# Designing a minibinder against kinesin light chain

Target sequence, from the kinesin light chain of Ceratobasidium sp. AG-Ba: MNGLALTYYAKGQYGEAEELQVKVLEARKRAYGEYHPETLTSMQNLANTYHYQGRYELAEELGKKAVAGQNRVLGTKHPRTLLSMRNLLATYKAMGERRKREYTILADQIAELEKSVT

Starting sequence of the 89-residue minibinder: SSAAEAAAKLADKLLAFLLEKAIDYAQEHGDSSILSAAVKILRENPDDTVKAVEEMLKAFKRYKEEKGIDVDFDEEEAWRILAWIKKNQ

In silico complex, binder last:
Amino acid sequence: MNGLALTYYAKGQYGEAEELQVKVLEARKRAYGEYHPETLTSMQNLANTYHYQGRYELAEELGKKAVAGQNRVLGTKHPRTLLSMRNLLATYKAMGERRKREYTILADQIAELEKSVT
Amino acid sequence: SSAAEAAAKLADKLLAFLLEKAIDYAQEHGDSSILSAAVKILRENPDDTVKAVEEMLKAFKRYKEEKGIDVDFDEEEAWRILAWIKKNQ
Repeated sequence: MNGLALTYYAKGQYGEAEELQVKVLEARKRAYGEYHPETLTSMQNLANTYHYQGRYELAEELGKKAVAGQNRVLGTKHPRTLLSMRNLLATYKAMGERRKREYTILADQIAELEKSVT
Repeated sequence: SSAAEAAAKLADKLLAFLLEKAIDYAQEHGDSSILSAAVKILRENPDDTVKAVEEMLKAFKRYKEEKGIDVDFDEEEAWRILAWIKKNQ
């Protein structure tokens, strides 16, 4: 999500956006299946909405599923997988000491993957 | 039947597409009116995807005509897809 998205969510439309995004995810699961790229993108979009709402446990749960699915379908070095990993890292960072270990592990994983890409 | 299964999946695809367009418009323009309309339509049609799609398309047309809210998608193509879905459910 970009800076326009942050402005939109700061104006309190997160609940309605979440409600629509839940329906998008459900519809894509029915149409494409759980591990289709469209469905996985929907998972990440919803996880971002939870993150900006400050509902970090929900953001973490769904973000982990999106990363795992994208890794399975696209591979760990794929730009979409790396983007989802960075979004999950931001959620771990926001959770502070409760997720310091998870943050450190994921940050090291991202750094190692980015070295092998270059 | 395989046509009915395809129509059901296409209805789900079209619903997801239209809901994302409503979200995108709200994010891009800071105007949540079409997003709120979509929420109302879903609440009023919780188990009828085809009806929800039809009401979404009517709402997009109405908001465009009455409020100048021009959501970026091919409306004629969406109505043709809906017509096919209804014929094959």

The site is a largely helical stretch of the target, where the nonpolar Leu20 and Val24 lie between the acidic Glu16 and Glu19 at one end and the basic Arg28 and Arg30 at the other. The binder's helix 1 runs from the basic end to the middle, and its helix 2 covers the middle and the acidic end.

All structures and binding effects described here are computed predictions, not measurements. Each mutant is built on and compared with the reference, meaning the best design so far, which at first is the starting sequence. Mutations are always in the binder.

## Helix 1 and its neighbours

How does D12E/K13E alter the interaction with the target? The predicted interaction is greatly diminished, so the reference stays. Both positions are on helix 1. Binder Asp12 forms a salt bridge with target Arg30 and rests against Ala27 and Arg30; the longer glutamate keeps the bridge but loses the packing. Binder Lys13 lies against target Ala31 and Tyr32, whereas Glu13 leaves Ala31 and adds a hydrogen bond to Tyr32. Binder Lys9 also gains a hydrogen bond to the backbone of target Ala31. The new polar contacts may be a poor trade for the lost packing.

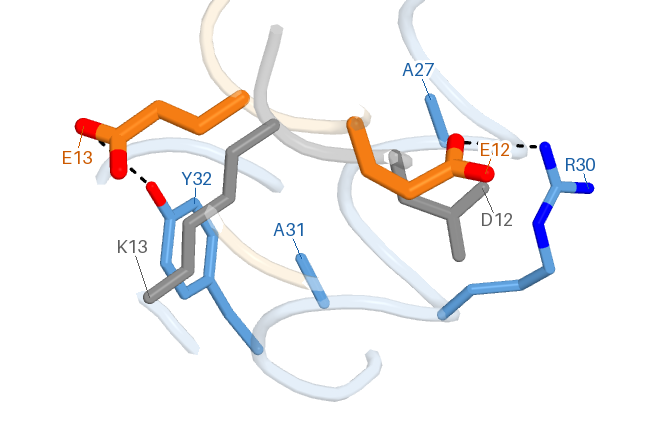
D12E/K13E near target Ala27, Arg30, Ala31 and Tyr32, with old side chains in gray, new ones in orange and target residues in blue. Dashes in these pictures mark polar contacts in a single prediction; the text follows the consensus of the predictions, so the two can differ.

Is D12E/L42Y likely to hurt the interaction? Yes, it is predicted to hurt badly, and the pair is dropped. Besides lengthening the acid facing target Arg30, it replaces Leu42 of helix 2, which leans on target Lys23. Leucine suits the hydrocarbon stem of a lysine, and tyrosine may be too bulky there. The mutant has no reliable modelled placement, however, so its contacts are unknown.

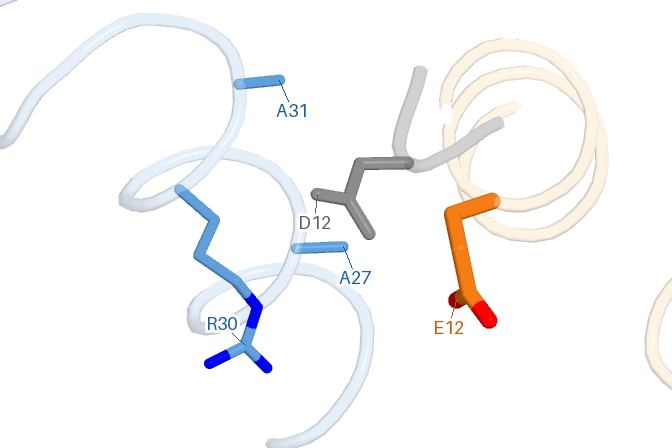
D12E beside target Ala27, Arg30 and Ala31.

If you tried I23M/A83R, what would you anticipate for binding? A steep decline is predicted, and neither mutation is kept. Ile23 on helix 1 fits against target Leu20 and Gln21, while Ala83 on helix 4 has no lasting contact. The mutant swaps a branched side chain for a flexible one and adds a positive charge. Its position on the target is uncertain, so contacts cannot show which change matters.

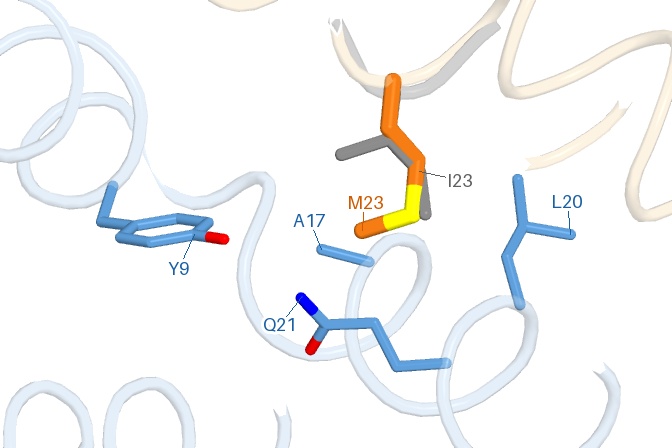
I23M laid onto the reference pose, with target Tyr9, Ala17, Leu20 and Gln21.

Is I23W/E28W worth making? Probably not: binding is predicted to fall sharply, and the reference stands. Both tryptophans go into helix 1, where Glu28 has no regular target partner. A large indole ring may not fit where binder Ile23 meets target Leu20 and Gln21, though no dependable complex emerges to confirm this.

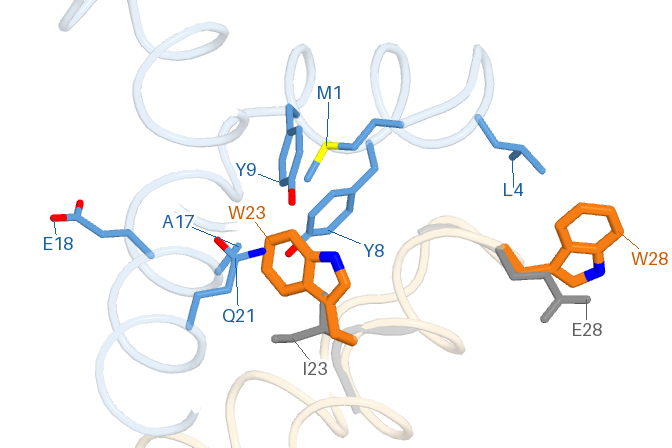
I23W/E28W laid onto the reference pose, with target residues including Tyr8, Tyr9, Ala17 and Gln21.

Is L19R/S32A predicted to improve on the reference? No, it is a large step backward and is set aside. Leu19 of helix 1 sits against target Val24, and Ser32 of helix 2 against target Gln13. Arginine brings charge to a nonpolar contact, and alanine removes a hydroxyl beside a polar partner. Either could be costly, but the mutant cannot be placed with confidence.

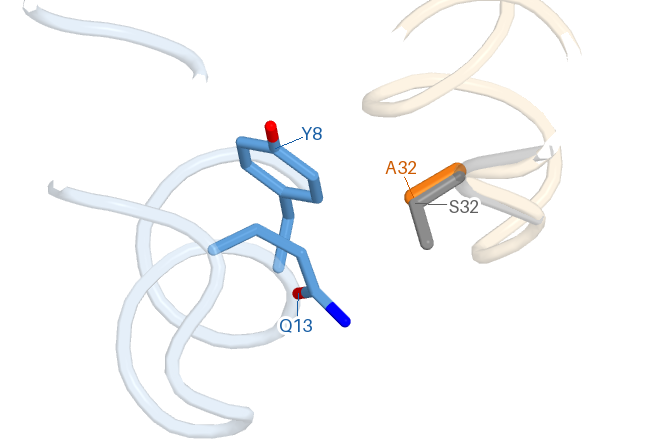
S32A laid onto the reference pose, near target Tyr8 and Gln13.

What does D12E/A26Y do to the interaction? The computed interaction is diminished, and the mutant is not kept. Here binder Glu12 preserves both the salt bridge to target Arg30 and the packing against Ala27 and Arg30. Farther along helix 1, Tyr26 reaches target Leu6 and Gln13, where alanine has no stable contact, and binder Leu35 picks up target Leu20. These contacts do not explain the decline, a reminder that touching more of the target need not improve a design.

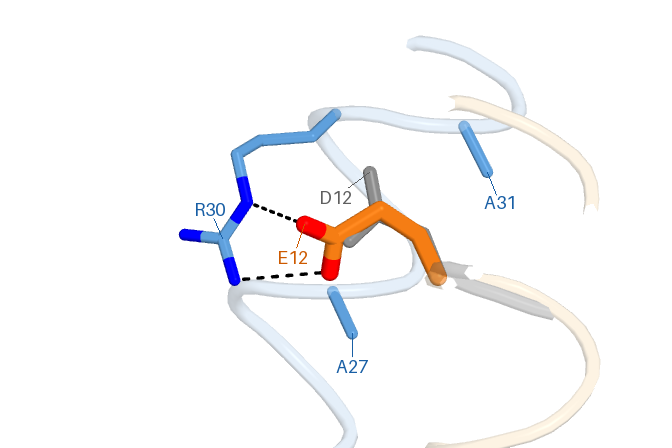
D12E with target Ala27, Arg30 and Ala31.

Is A16Y/L19M likely to harm binding? Yes, the predicted harm is severe, so the reference is unchanged. Ala16 of helix 1 tucks against target Val24 and Arg28, and binder Leu19, a turn away, also meets Val24. Alanine lets helices approach closely, so tyrosine may hold them apart. That is an inference, since no trustworthy pose is found and the methionine could contribute.

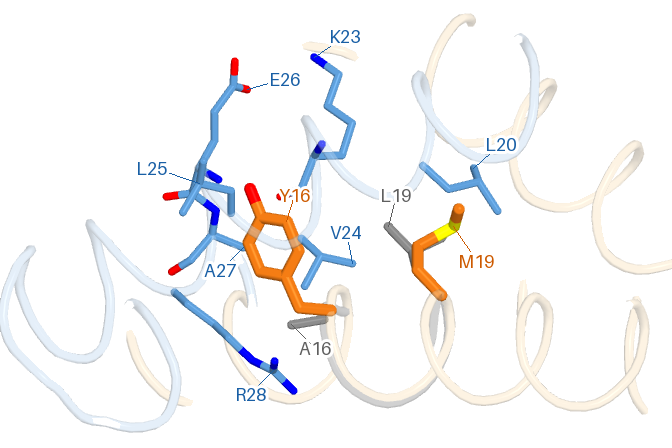
A16Y/L19M laid onto the reference pose, with target residues including Leu20, Lys23, Val24 and Arg28.

## Helix 2, the loops and nearby helix 1 positions

What would you expect from K9L/V39K? Predicted binding declines, and both mutations are discarded. Lys9 of helix 1 rests on target Ala31, while leucine only grazes Arg30 and Ala31. Val39 of helix 2 contacts target Glu16 and Leu20; lysine keeps only Leu20 and forms no salt bridge with the nearby acids.

Elsewhere, binder Leu19 gains target Leu20 and Lys23, and binder Ile23 gains Ala17. However, binder Glu20 and Ser32 lose their packing against target Val24 and Gln13 respectively, and binder Ser36 loses its hydrogen bond to Glu16. This suggests that helix 2 sits less well on the acidic end.

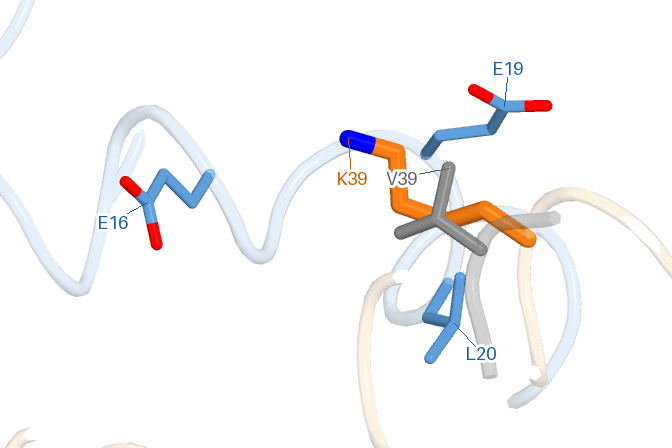
V39K beside target Glu16, Glu19 and Leu20.

Is P46E/D72P worth a try? Probably, yes. A gain in binding is predicted, and this mutant becomes the reference. Both positions lie in binder loops, with no steady target contact before or after, so the contacts offer no explanation. Proline restricts the backbone, and removing one while adding another may help the loops support the helices. Neither mutation can be credited alone.

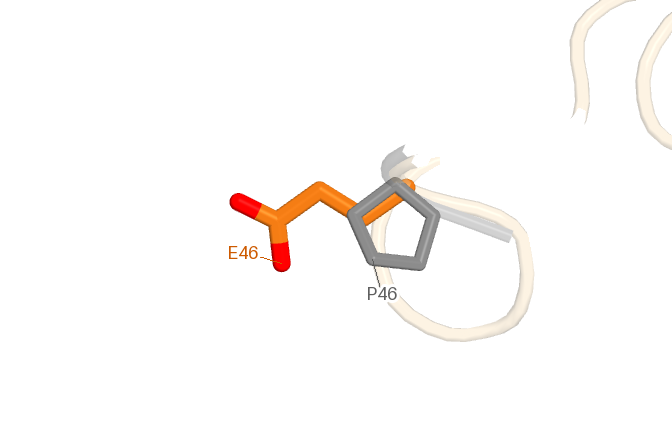
P46E, with no target residue close enough to be drawn.

Does I23L/D31S improve on this reference? No, it is predicted to be a long step backward and is dropped. Leucine is as nonpolar as isoleucine but branches farther from the backbone, which could change the fit against target Leu20 and Gln21. Serine removes the charge of binder Asp31, a loop residue that just brushes target Tyr9. With no settled pose for the mutant, the cause stays open.

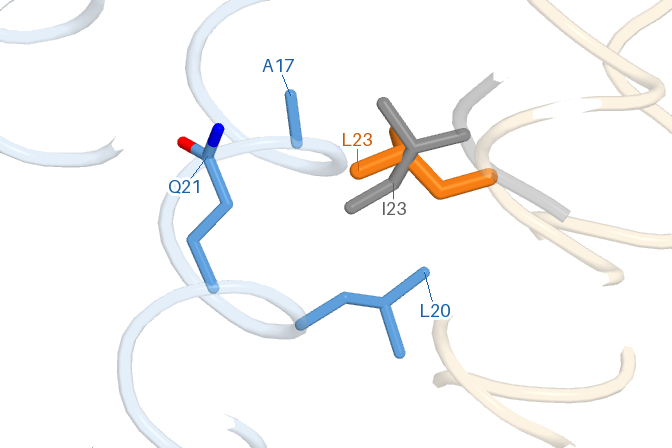
I23L beside target Ala17, Leu20 and Gln21.

How does H29Y/A38V affect the interaction? The modelled interaction is much diminished, and the reference holds. His29 of helix 1 makes no persistent contact, while Ala38 of helix 2 lies against target Leu20. Valine is bulkier and less favorable in a helix, so it may disturb that fit. The mutant's placement is unreliable, and an effect of the tyrosine cannot be excluded.

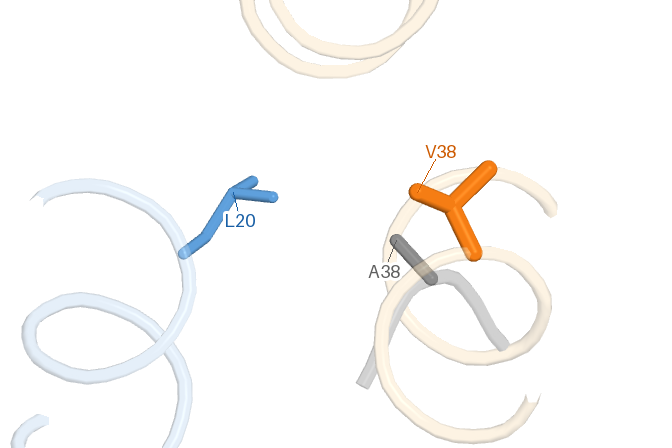
A38V beside target Leu20.

Is D31N/L35M likely to hurt the interaction? No, it is predicted to help, and the new reference carries both mutations along with P46E/D72P. In the previous reference, Leu35 of helix 2 touches target Glu16 and Leu20. Methionine gives up Glu16 but spreads across Tyr9, Gln13, Ala17 and Leu20, while binder Asn31 loses the aspartate's faint contact with Tyr9. A long, flexible, nonpolar side chain plausibly fits this patch better, although removing the loop's negative charge could also contribute.

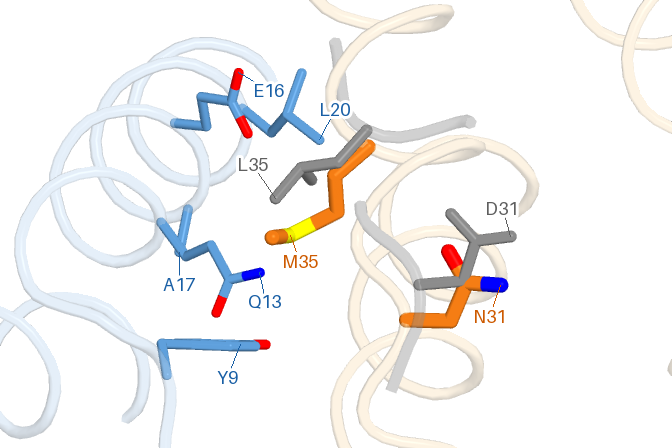
D31N/L35M with target Tyr9, Gln13, Glu16, Ala17 and Leu20.

## Around binder positions 16 and 23

What would you anticipate from A16E/Q27L? A large decline in predicted binding, so neither helix 1 mutation is kept. Glu16 in the binder only skims target Val24 and Arg28, where alanine sits snugly, and makes no salt bridge to that arginine. Binder Gln27 lies against target Tyr9, but Leu27 meets Tyr14 instead. The binder shifts, and its Asp12 loses both its packing and its bridge to target Arg30. Crowding at binder position 16 is one possible cause.

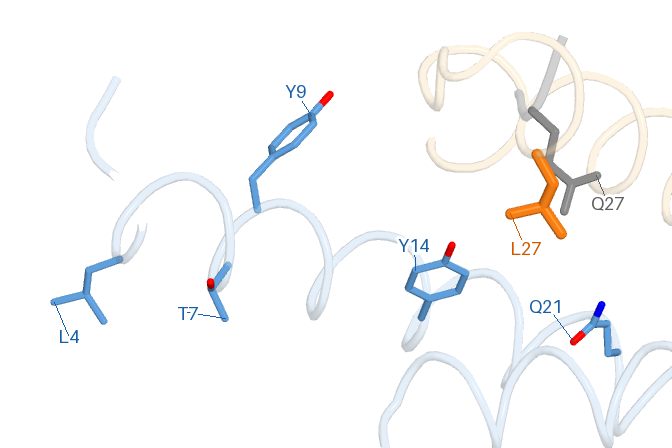
Q27L with target Leu4, Thr7, Tyr9, Tyr14 and Gln21.

Would D12E/A16R be worthwhile? Probably not, as binding is predicted to fall steeply; the reference stays. The mutant lengthens the partner of target Arg30 and puts a long, positive side chain where alanine meets target Val24 and Arg28. No convincing pose results. Repulsion from Arg28 is possible, but tyrosine, glutamate and arginine here all accompany large losses, so size is the simpler shared explanation.

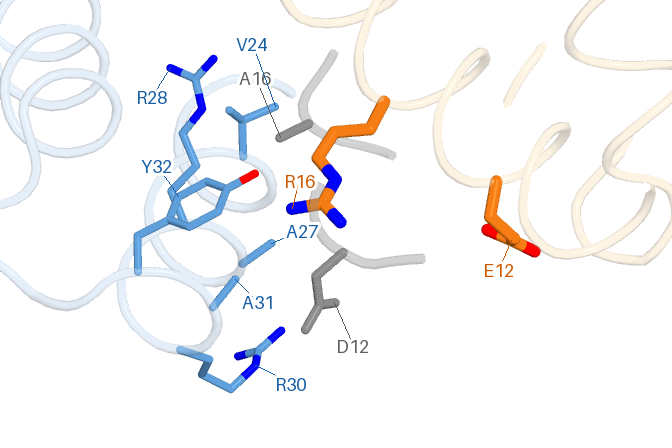
D12E/A16R with target residues including Val24, Ala27, Arg28 and Arg30.

Is I23M/Y25F predicted to be an improvement on the reference? No, the two are roughly equal, and the reference is retained. Binder Ile23 by now makes a backbone hydrogen bond with target Tyr9 as well as touching Leu20 and Gln21. Met23 loses the bond but keeps the packing and adds target Ala17, while binder Glu20 gains contact with target Val24. Position 25 of helix 1 has no consistent contact with either ring. The gains and losses may cancel, and methionine appears tolerable at position 23 in this background.

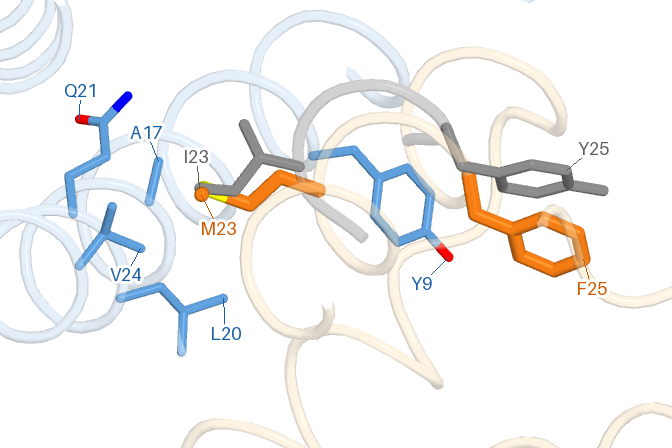
I23M/Y25F with target Tyr9, Ala17, Leu20, Gln21 and Val24.

How does I23V/R43E change the interaction? It is diminished in the prediction, and the pair is left out. The shorter binder Val23 keeps the backbone bond with target Tyr9 and the contact with Leu20, but no longer reaches Gln21. On helix 2, Arg43 forms a salt bridge with target Glu19, whereas Glu43 puts a like charge beside it. Binder Val39 gains contact with Glu19, and binder Asp12 loses target Ala27. Both repulsion and reduced packing could contribute.

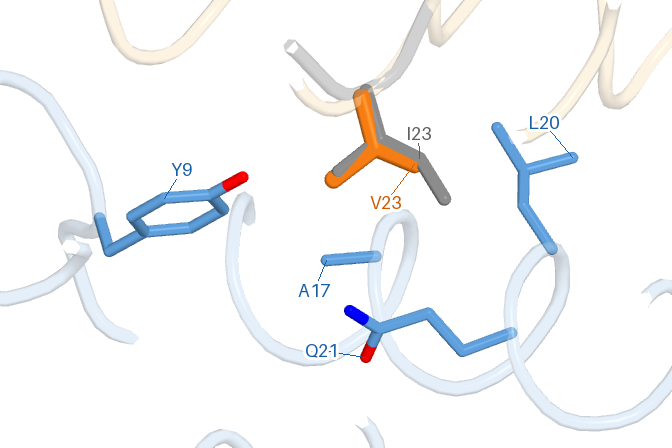
I23V beside target Tyr9, Ala17, Leu20 and Gln21.

Is L19Y/I23L likely to weaken the interaction? Yes, a large loss is predicted, and the reference stays. Binder Leu19 and Ile23 together cover target Leu20, Gln21 and Val24, but neither replacement holds a steady contact. The binder moves, its Gln27 leaving target Tyr9 and its Ser32 losing both packing and a hydrogen bond with Gln13. The middle of the site seems to depend on side-chain shape as well as nonpolar character.

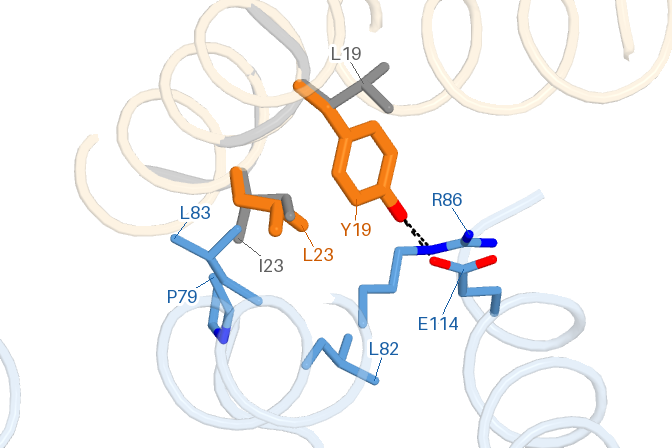
L19Y/I23L with the old binder laid onto the new pose, near target Pro79, Leu82, Leu83, Arg86 and Glu114.

## The whole interface

The best design is D31N/L35M/P46E/D72P. It is predicted to be far better than the starting design, and its interface is modelled with confidence.

Final sequence: SSAAEAAAKLADKLLAFLLEKAIDYAQEHGNSSIMSAAVKILRENEDDTVKAVEEMLKAFKRYKEEKGIDVPFDEEEAWRILAWIKKNQ

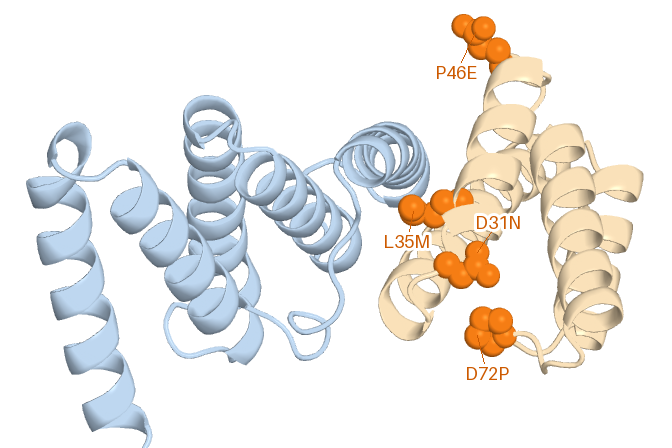
The final complex, with the target in pale blue, the binder in pale orange and the side chains changed by D31N/L35M/P46E/D72P as orange spheres.

The predictions favor a closely fitted nonpolar center. Binder Leu19 covers target Val24, while binder Ile23, Met35, Ala38 and Val39 surround target Leu20, and binder Leu42 lies along Lys23. Position 23 suits isoleucine, with methionine tolerated in one background, and binder positions 16 and 38 appear best left as alanine. Met35 is favored together with Asn31, as is the loop pair Glu46 and Pro72 away from the interface.

Around that center, the predictions favor complementary polar partners. Binder Asp12 and Glu20 pair with target Arg30 and Arg28, binder Arg43 pairs with target Glu19, and binder Ser32 and Ser36 hydrogen-bond to target Gln13 and Glu16. At the edges, binder Lys9 and Lys13 cover the patch formed by target Ala31 and Tyr32, and binder Gln27 rests on Tyr9.

Because the mutations come in pairs, warnings about single positions are inferences. With that caution, the predictions disfavor larger side chains at binder positions 16 and 38, charged or aromatic ones at 19, and tryptophan, leucine or valine at 23. They also give no support to glutamate at 12 or 13, lysine at 39, tyrosine at 42, or an acid at 43 facing target Glu19.